Target, the arsenical resistance operon trans-acting repressor ArsD: MKVEFFDPPMCCSTGICGPSVDEKLVKVSENIDVLKKRGIEVERYMISQQPLKFRDNQEVYQLVKEKGKEVLPVTVVNEKVIKYGEYPTLEEIEKALGAE

Starting nanobody, numbered sequentially along its chain: QVQLVEYGGGSVQAGGYLRLSCVASGSTSSIIYMGWYRQAPGKERELVASIYSADGIYYADSVKGRFTISRDNAKNTVYLQMNSLKPEDTAVYYCAAFSEDDIPDLYWGQGTQVTVSS

Structure prediction before any mutation:
């Protein structure tokens, strides 16, 4: 069971950069902590830091190639894209994991 | 098409300094990412530093505080100032770039050798 996040360029993945807090990114970090505590493998890749990872999944590669950087973030569960353009909720991730 | 050429490699003693440059040519107007990777013999190529867009700068932990990446958009050139060099920094250094039109495909330079002796 593996969850992969393909992130847009950002100052940090936690959502805490300088004086402002991005509550969406904080929620993503909380959801990742929940998934990891359940023994699920979770990885994050940022296009500005690990661009080569965006070529490893063919569905992600084609989505990014066709739609450009605005398609990010893209979320992959067990090698299948489940959502793009915004982060999924924990419930959406759990549903995709159960559909296996 | 984008072509990348690296300059500035060489040999230096530990504690020394080098400055690398990478000049982009061809269809450069849509380049949104430039970065430096390195590869030591028998190791995987690893990201050293990158610039995304105007101000998205990233450094690998192993070089933070020692290396500085900068970009001159008028010259389509990216620089890597390498200070306090260590033998562990010995590698071939590669310039990489991608454009908005070719995301996520990278263009690569041919590489420049950096050797740091103790």
């Amino acid at each position: 069971m593996k969850v992969e996040f393909f992130d847009p360029p950002m100052c940090c993945s936690t959502g805490i950069c300088g004086p402002s807090v991005d509550e969406k990114l904080v929620k993503v970090s909380e959801n990742i902590d929940v998934l990891k505590k359940r023994g699920i493998e979770v990885e994050r890749y940022m296009i500005s830091q690990q661009p080569l990872k965006f070529r490893d999944n063919q569905e992600v590669y084609q989505l990014v190639k066709e739609k450009g950087k605005e398609v990010l973030p893209v979320t992959v569960v067990n090698e299948k894209v489940i959502k793009y353009g915004e982060y999924p909720t924990l419930e959406e991730i759990e549903k995709a994991l159960g559909a296996e | 098409q984008v072509q990348l050429v690296e300059y500035g490699g060489g040999s230096v003693q530990a504690g020394g300094y080098l400055r690398l440059s990478c000049v982009a040519s061809g269809s450069t107007s849509s380049i949104i990412y430039m970065g430096w990777y390195r590869q030591a013999p028998g190791k995987e190529r690893e990201l050293v530093a990158s610039i995304y867009s105007a101000d998205g700068i990233y450094y690998a932990d192993s070089v933070k505080g020692r290396f500085t990446i900068s970009r001159d958009n008028a010259k389509n050139t990216v620089y890597l100032q390498m200070n306090s060099l260590k033998p562990e920094d010995t590698a071939v250094y590669y310039c990489a770039a991608f454009s908005e039109d070719d995301i996520p495909d990278l263009y690569w330079g041919q590489g420049t050798q950096v050797t740091v002796s103790s």

All structures and outcomes here are computed, by modelling each complex and evaluating its interface, rather than measured.

## Variant 1: position 33

Y33->F, in the binder's CDR1, is predicted to be neutral. Without its hydroxyl, the ring trades target S48 for target P51, while binder F98 takes over from L106 against that proline. The contacts seem to rearrange with no net gain, and the starting sequence remains the working design.

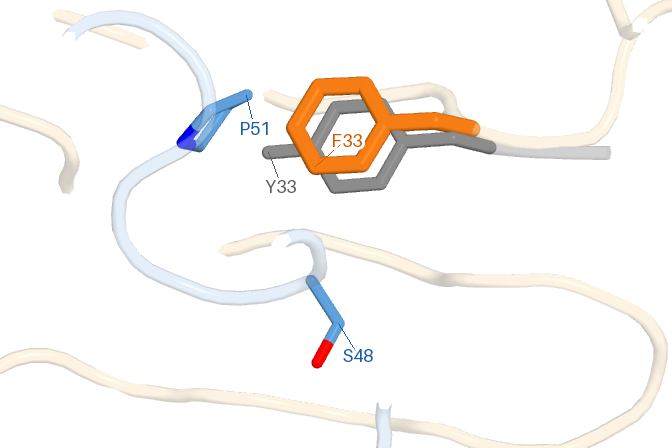
Y33->F beside target S48 and P51, with the old side chain gray, the new one orange and target residues blue. The close-ups each come from a single predicted structure, whose polar contacts are dashed; the text follows the consensus of the predictions, so the two can differ.

## Variant 2: positions 58 and 105

Y58->H in CDR2 with D105->W in CDR3 is disfavored by the calculation. Binder Y58 normally rests against target Q49, while D105 hydrogen-bonds to target Y61 and forms a salt bridge with K65. The variant cannot be placed reliably. Losing the charge pair is a plausible cause, but neither mutation is isolated.

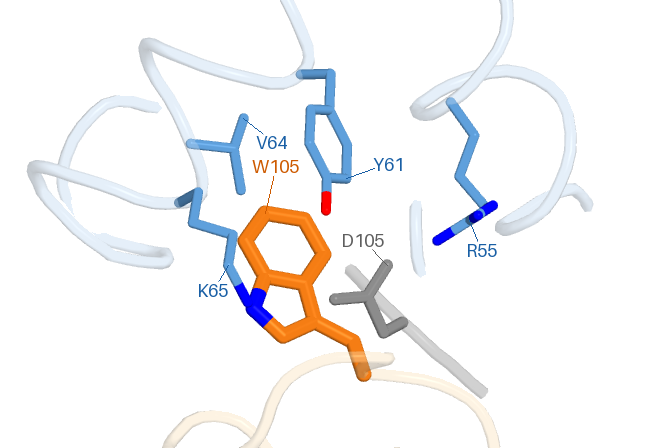
D105->W overlaid on the working design's pose, with target R55, Y61, V64 and K65.

## Variant 3: positions 50, 103 and 104

With S50->L in CDR2 and I103->Y and P104->W in CDR3, predicted binding is reduced. Binder S50 originally hydrogen-bonds to the backbone of target S48, and the two CDR3 residues cover target I47, Y61, V64 and K65. All three replacements are bulkier, which suggests crowding, though the new pose is too uncertain to confirm it.

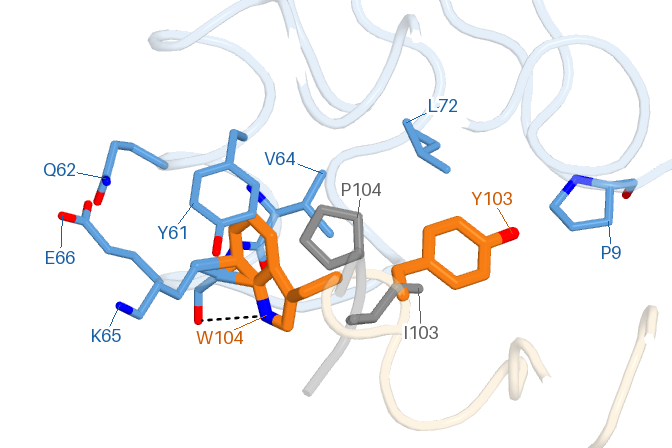
P104->W and I103->Y, with target residues including Y61, V64 and K65.

## Variant 4: positions 50, 52 and 98

S50->V and Y52->D in CDR2, combined with F98->Y in CDR3, are predicted to be deleterious. Valine cannot make the serine's hydrogen bond to target S48, aspartate replaces a ring lying against target P9 and S48, and tyrosine adds a hydroxyl near target I47. Any of these could contribute, and no dependable pose emerges to separate them.

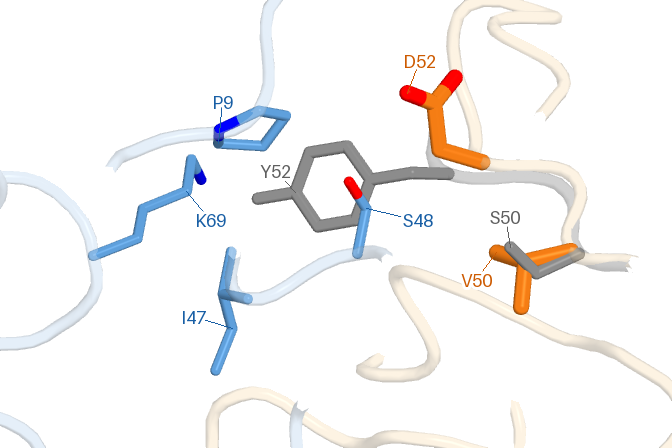
Y52->D and S50->V overlaid on the working design's pose, with target P9, I47, S48 and K69.

## Variant 5: position 100

The CDR3 mutation E100->Y is expected to reduce affinity sharply. The glutamate forms a salt bridge with target K69, which an uncharged ring cannot replace. The tyrosine's own contacts are uncertain, so the cost may come from lost charge, added bulk or both.

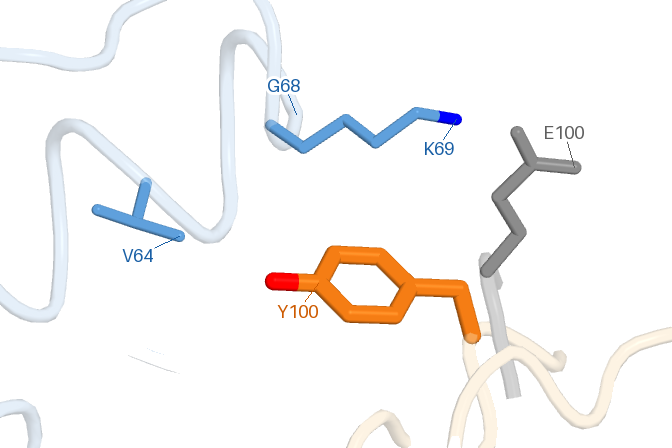
E100->Y overlaid on the working design's pose, with target V64, G68 and K69.

## Variant 6: position 106

L106->V, late in CDR3, is predicted to be damaging. Leucine lies against target P51 and L52, a nonpolar patch on a helix. Valine is also hydrophobic but shorter, and may fail to reach them, although the model does not settle on a pose.

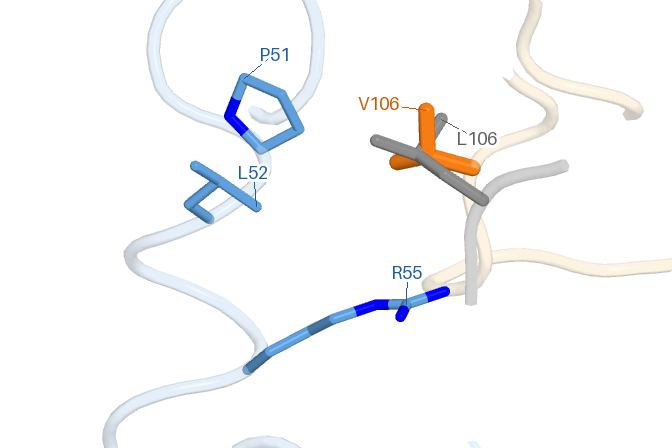
L106->V near target P51, L52 and R55.

## Variant 7: position 105

The calculation strongly disfavors D105->G in CDR3. Glycine has no carboxylate to hydrogen-bond with target Y61 or pair with K65, and it may also loosen the loop. The resulting complex is poorly defined, but this single mutation points to the aspartate as an important anchor.

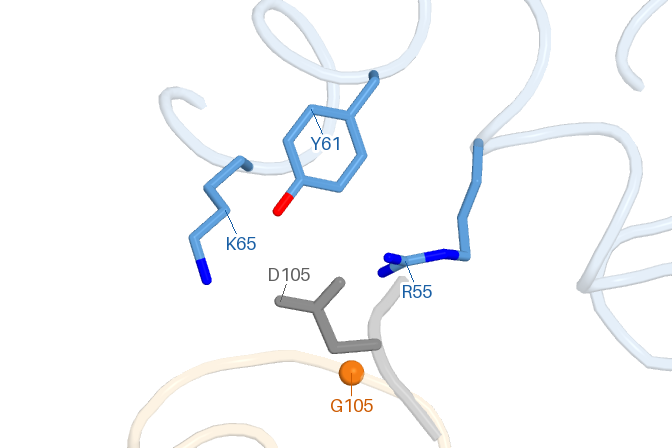
D105->G overlaid on the working design's pose, with target R55, Y61 and K65.

## Variant 8: position 32

I32->Y in CDR1 reduces predicted binding. The isoleucine only grazes target K69, and the tyrosine variant has no trustworthy placement, so the contacts do not explain the loss. A large ring may fit poorly among the binder's own loops.

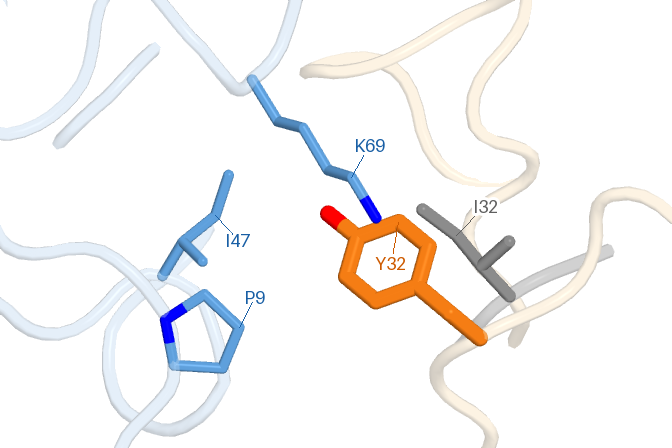
I32->Y with target P9, I47 and K69.

## Variant 9: position 103

I103->M in CDR3 is predicted to be beneficial and enters the working design. Methionine keeps the contacts with target I47 and V64 and also reaches K69, probably because its chain is longer and more flexible. Elsewhere, binder Y52 gains contact with target I47, while binder L106 leaves target P51.

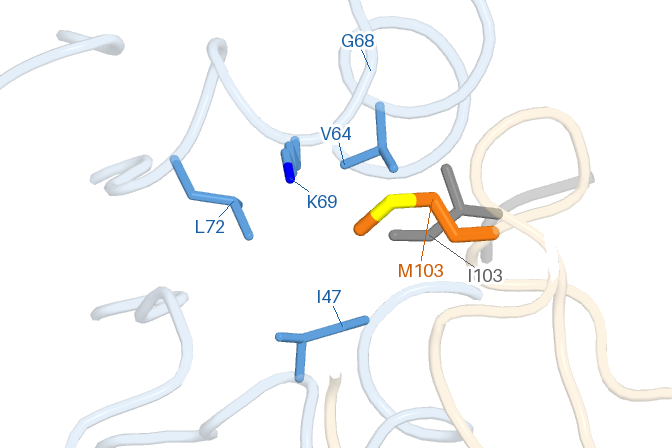
I103->M among target I47, V64, G68, K69 and L72.

## Variant 10: positions 103, 104 and 106

The reversion M103->I, together with P104->L and L106->F, is expected to enhance affinity, and all three CDR3 mutations carry forward. Binder L104 keeps the proline's contacts with target F54, Y61 and V64 and adds I47 and P51, while binder F106 spans both target P51 and L52. Backbone hydrogen bonds link binder I103 to target K65 and binder L104 to target R55.

The surroundings shift too: binder Y37 meets target L52 and binder D102 pairs with target K65, although binder residues 98 and 103 lose target I47. Fuller coverage of the nonpolar surface is a likely explanation, but no single mutation can take the credit.

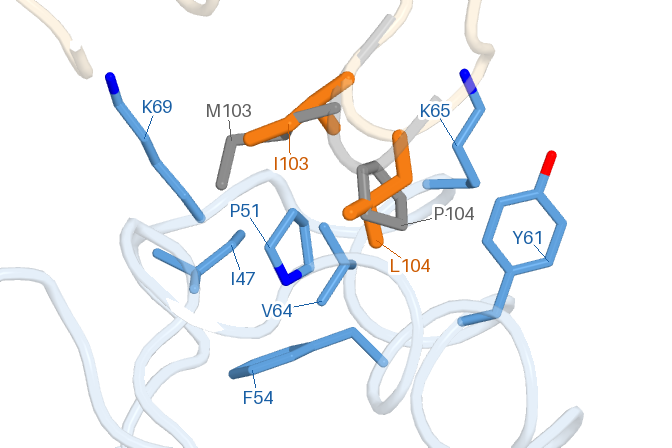
P104->L and M103->I with target I47, P51, F54, Y61, V64, K65 and K69.

## Variant 11: positions 33 and 103

Y33->A in CDR1 plus I103->P in CDR3 is predicted to be highly damaging. Alanine removes the ring that now rests on target P51. Proline restricts the backbone where binder I103 hydrogen-bonds to target K65 and touches V64 and K69. Either could be responsible, and the new arrangement is unresolved.

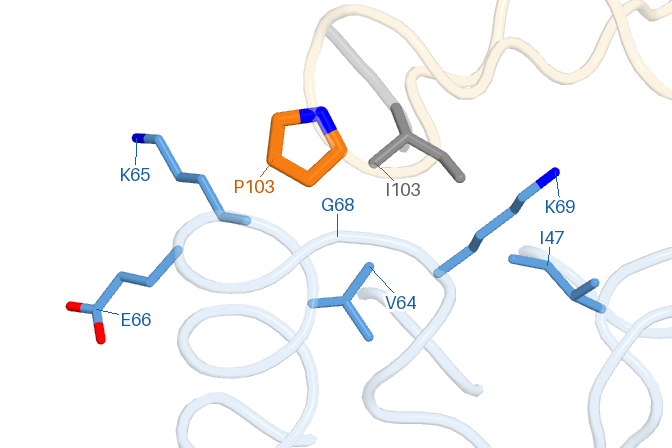
I103->P with target residues including I47, V64, K65 and K69.

## Variant 12: position 100

With E100->W in CDR3, predicted binding is greatly reduced. The glutamate makes only marginal contact with target K69 in this working design, yet replacing it leaves no reliable pose. Both aromatics tried here fare badly, suggesting that the site prefers an acid, has little room for a ring, or both.

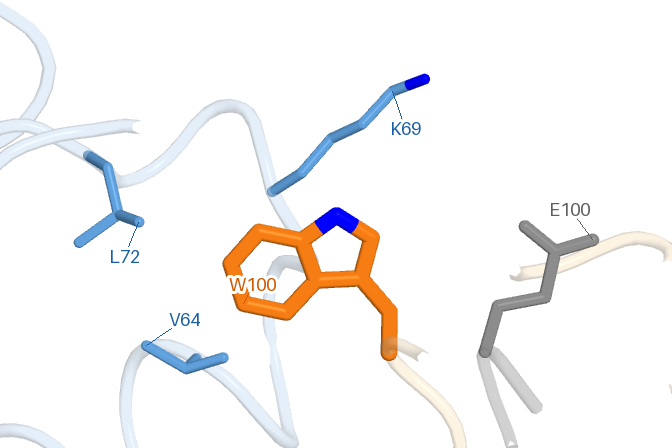
E100->W near target V64, K69 and L72.

## Variant 13: positions 32, 33 and 54

I32->L and Y33->W in CDR1, with A54->E in CDR2, are disfavored by the calculation. Binder W33 retains contact with target P51 and adds a hydrogen bond to the backbone of target S48. Binder residue 32 still skims target K69, and residue 54 has no consistent partner before or after. These contacts do not account for the loss, and the extra hydrogen bond is not enough to prevent it.

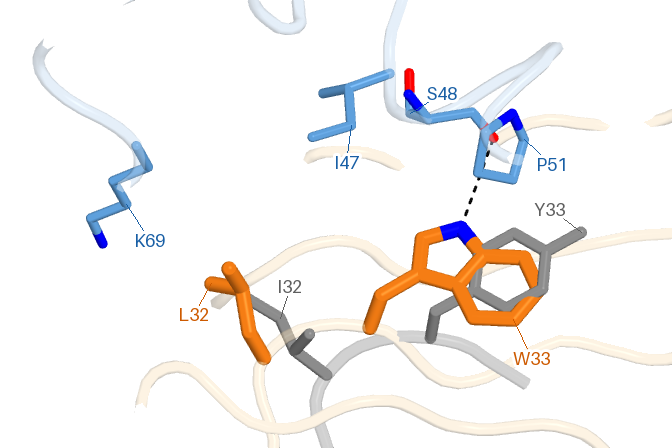
Y33->W and I32->L with target I47, S48, P51 and K69.

## Variant 14: position 32

On its own, I32->L is predicted to be advantageous and joins the working design. Both isomers merely brush target K69, so the gain may come from how CDR1 is shaped. The result also implies that Y33->W, A54->E or their combination causes the loss in variant 13.

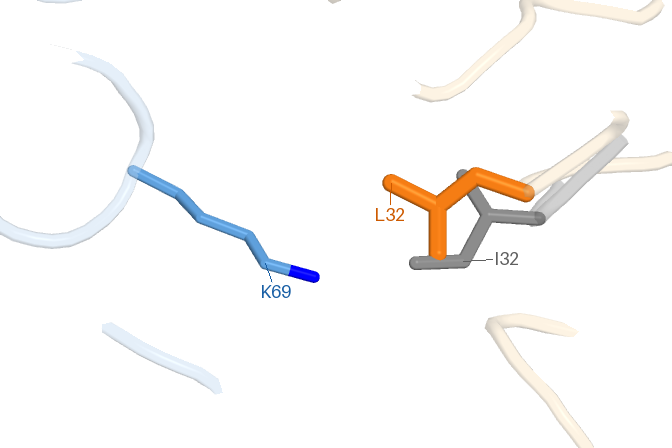
I32->L beside target K69.

## Variant 15: position 55

D55->H in CDR2 leaves predicted binding essentially unchanged and is not adopted. Neither side chain engages the target consistently, which probably explains why removing the negative charge matters so little.

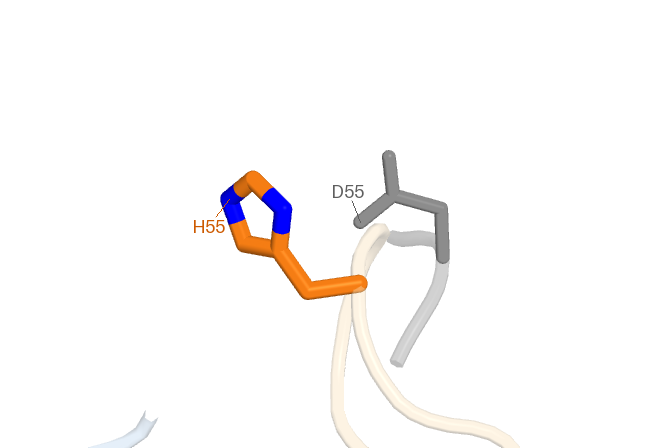
D55->H, with no target residue close enough to draw.

## Variant 16: positions 56 and 102

G56->M in CDR2 with D102->E in CDR3 is favored by the calculation, and both are kept. Methionine reaches target P9 from a position that had no stable contact. Binder E102 only grazes target K65, where the aspartate made a salt bridge, and binder L104 and D105 lose their links to target R55. The new nonpolar contact may outweigh these losses, but neither mutation is tested alone.

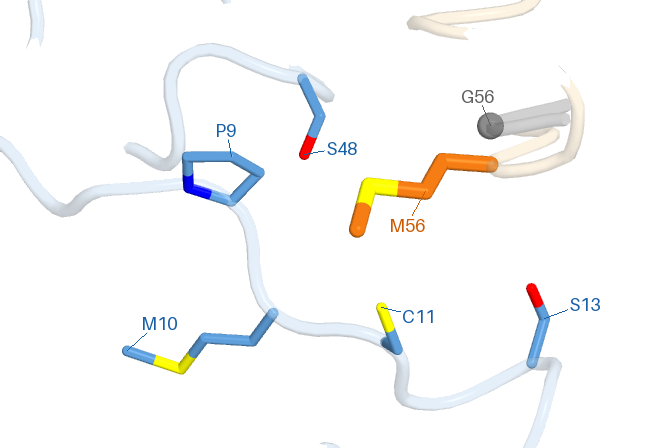
G56->M with target P9, M10, C11, S13 and S48.

## Variant 17: positions 98 and 104

The CDR3 pair F98->M and L104->I is predicted to be strongly deleterious. In the working design, binder F98 sits on target P51, and binder L104 nestles among target I47, P51, F54, Y61 and V64. The variant's binding mode is uncertain. Both replacements remain hydrophobic, so shape probably matters, whether through the lost ring or the branch moved closer to the backbone.

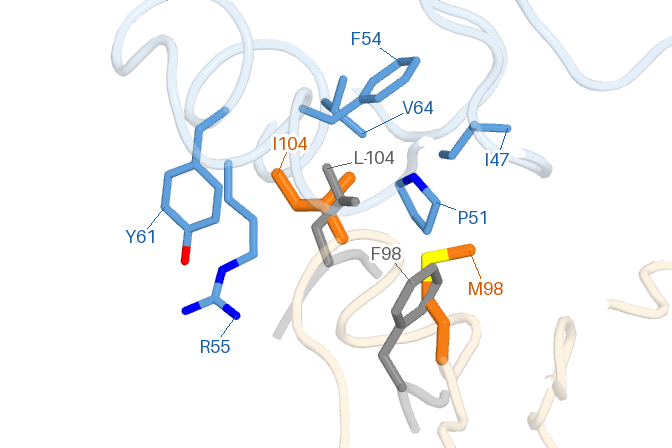
L104->I and F98->M with target I47, P51, F54, R55, Y61 and V64.

## Variant 18: position 106

F106->M in CDR3 is expected to reduce affinity. Phenylalanine covers target P51, L52 and R55, whereas methionine holds only L52. Binder S50 regains its hydrogen bond to target S48, and binder L104 and D105 recover polar links to target R55, but these apparently do not make up for the ring's broad surface.

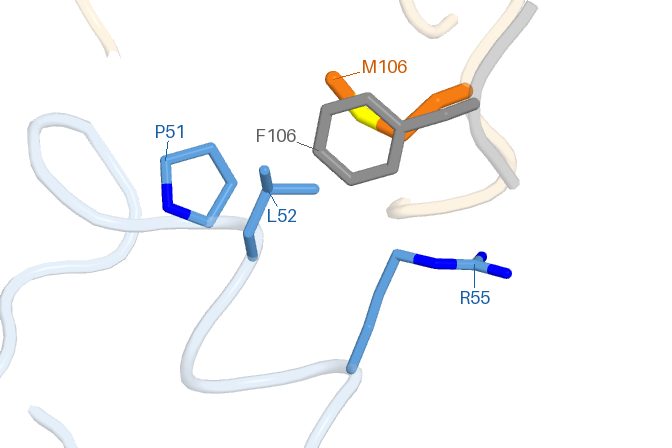
F106->M against target P51, L52 and R55.

## Variant 19: position 52

Y52->R in CDR2 is heavily disfavored by the calculation. The tyrosine lies across target P9, I47 and S48, and with arginine the complex cannot be modelled with confidence. A flexible, charged side chain is probably a poor substitute for a ring on this largely nonpolar surface.

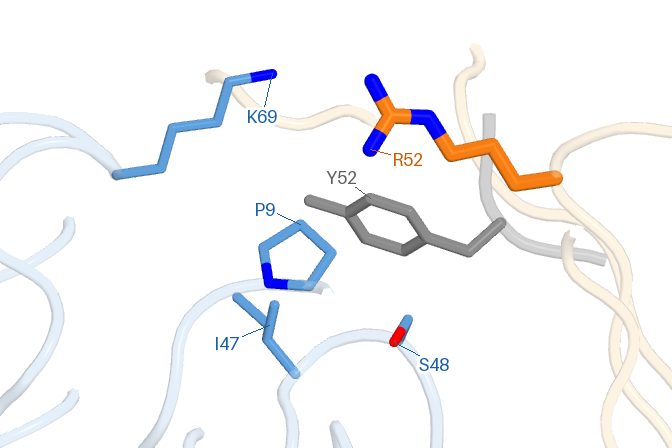
Y52->R overlaid on the working design's pose, with target P9, I47, S48 and K69.

## What the predictions favor

The best design overall is variant 16: QVQLVEYGGGSVQAGGYLRLSCVASGSTSSILYMGWYRQAPGKERELVASIYSADMIYYADSVKGRFTISRDNAKNTVYLQMNSLKPEDTAVYYCAAFSEDEILDFYWGQGTQVTVSS

It differs from the start by I32->L, G56->M, D102->E, P104->L and L106->F. Its predicted binding is greatly improved, and its interface is modelled with confidence.

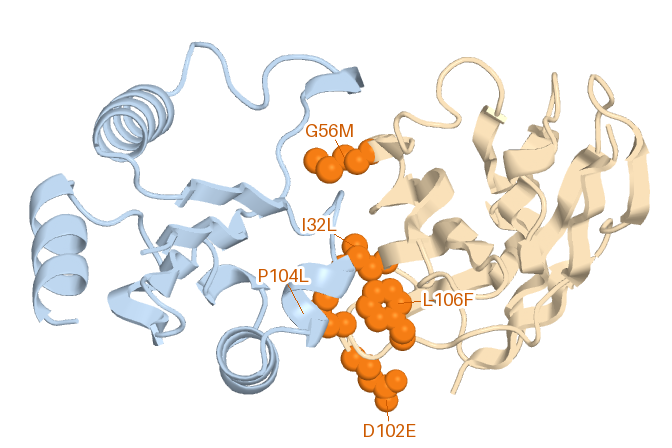
The final complex, with the target pale blue, the binder pale orange and side chains that differ from the start as orange spheres.

The predictions favor a closely fitted hydrophobic CDR3. Binder position 104 suits leucine among target I47, P51, F54, Y61 and V64, and position 106 suits phenylalanine across target P51, L52 and R55. Isoleucine or methionine serves at binder position 103. Two acids accompany this core: binder E100 pairs with target K69, and binder D105 engages target Y61 and K65.

Around it, the favored design keeps rings at binder Y33 and F98 for target P51, Y37 and W108 for target L52, Y58 for target Q49, and Y52 for target P9, I47 and S48. Binder M56 adds to the cover of target P9, and leucine is preferred at binder position 32 despite little direct contact.

The calculations argue against aromatics at binder positions 32 and 100, removing the acid at 105, charged residues at 52, and valine or methionine at 106. Combinations that crowd or reshape positions 103 and 104 are also disfavored, even when the new side chains remain hydrophobic.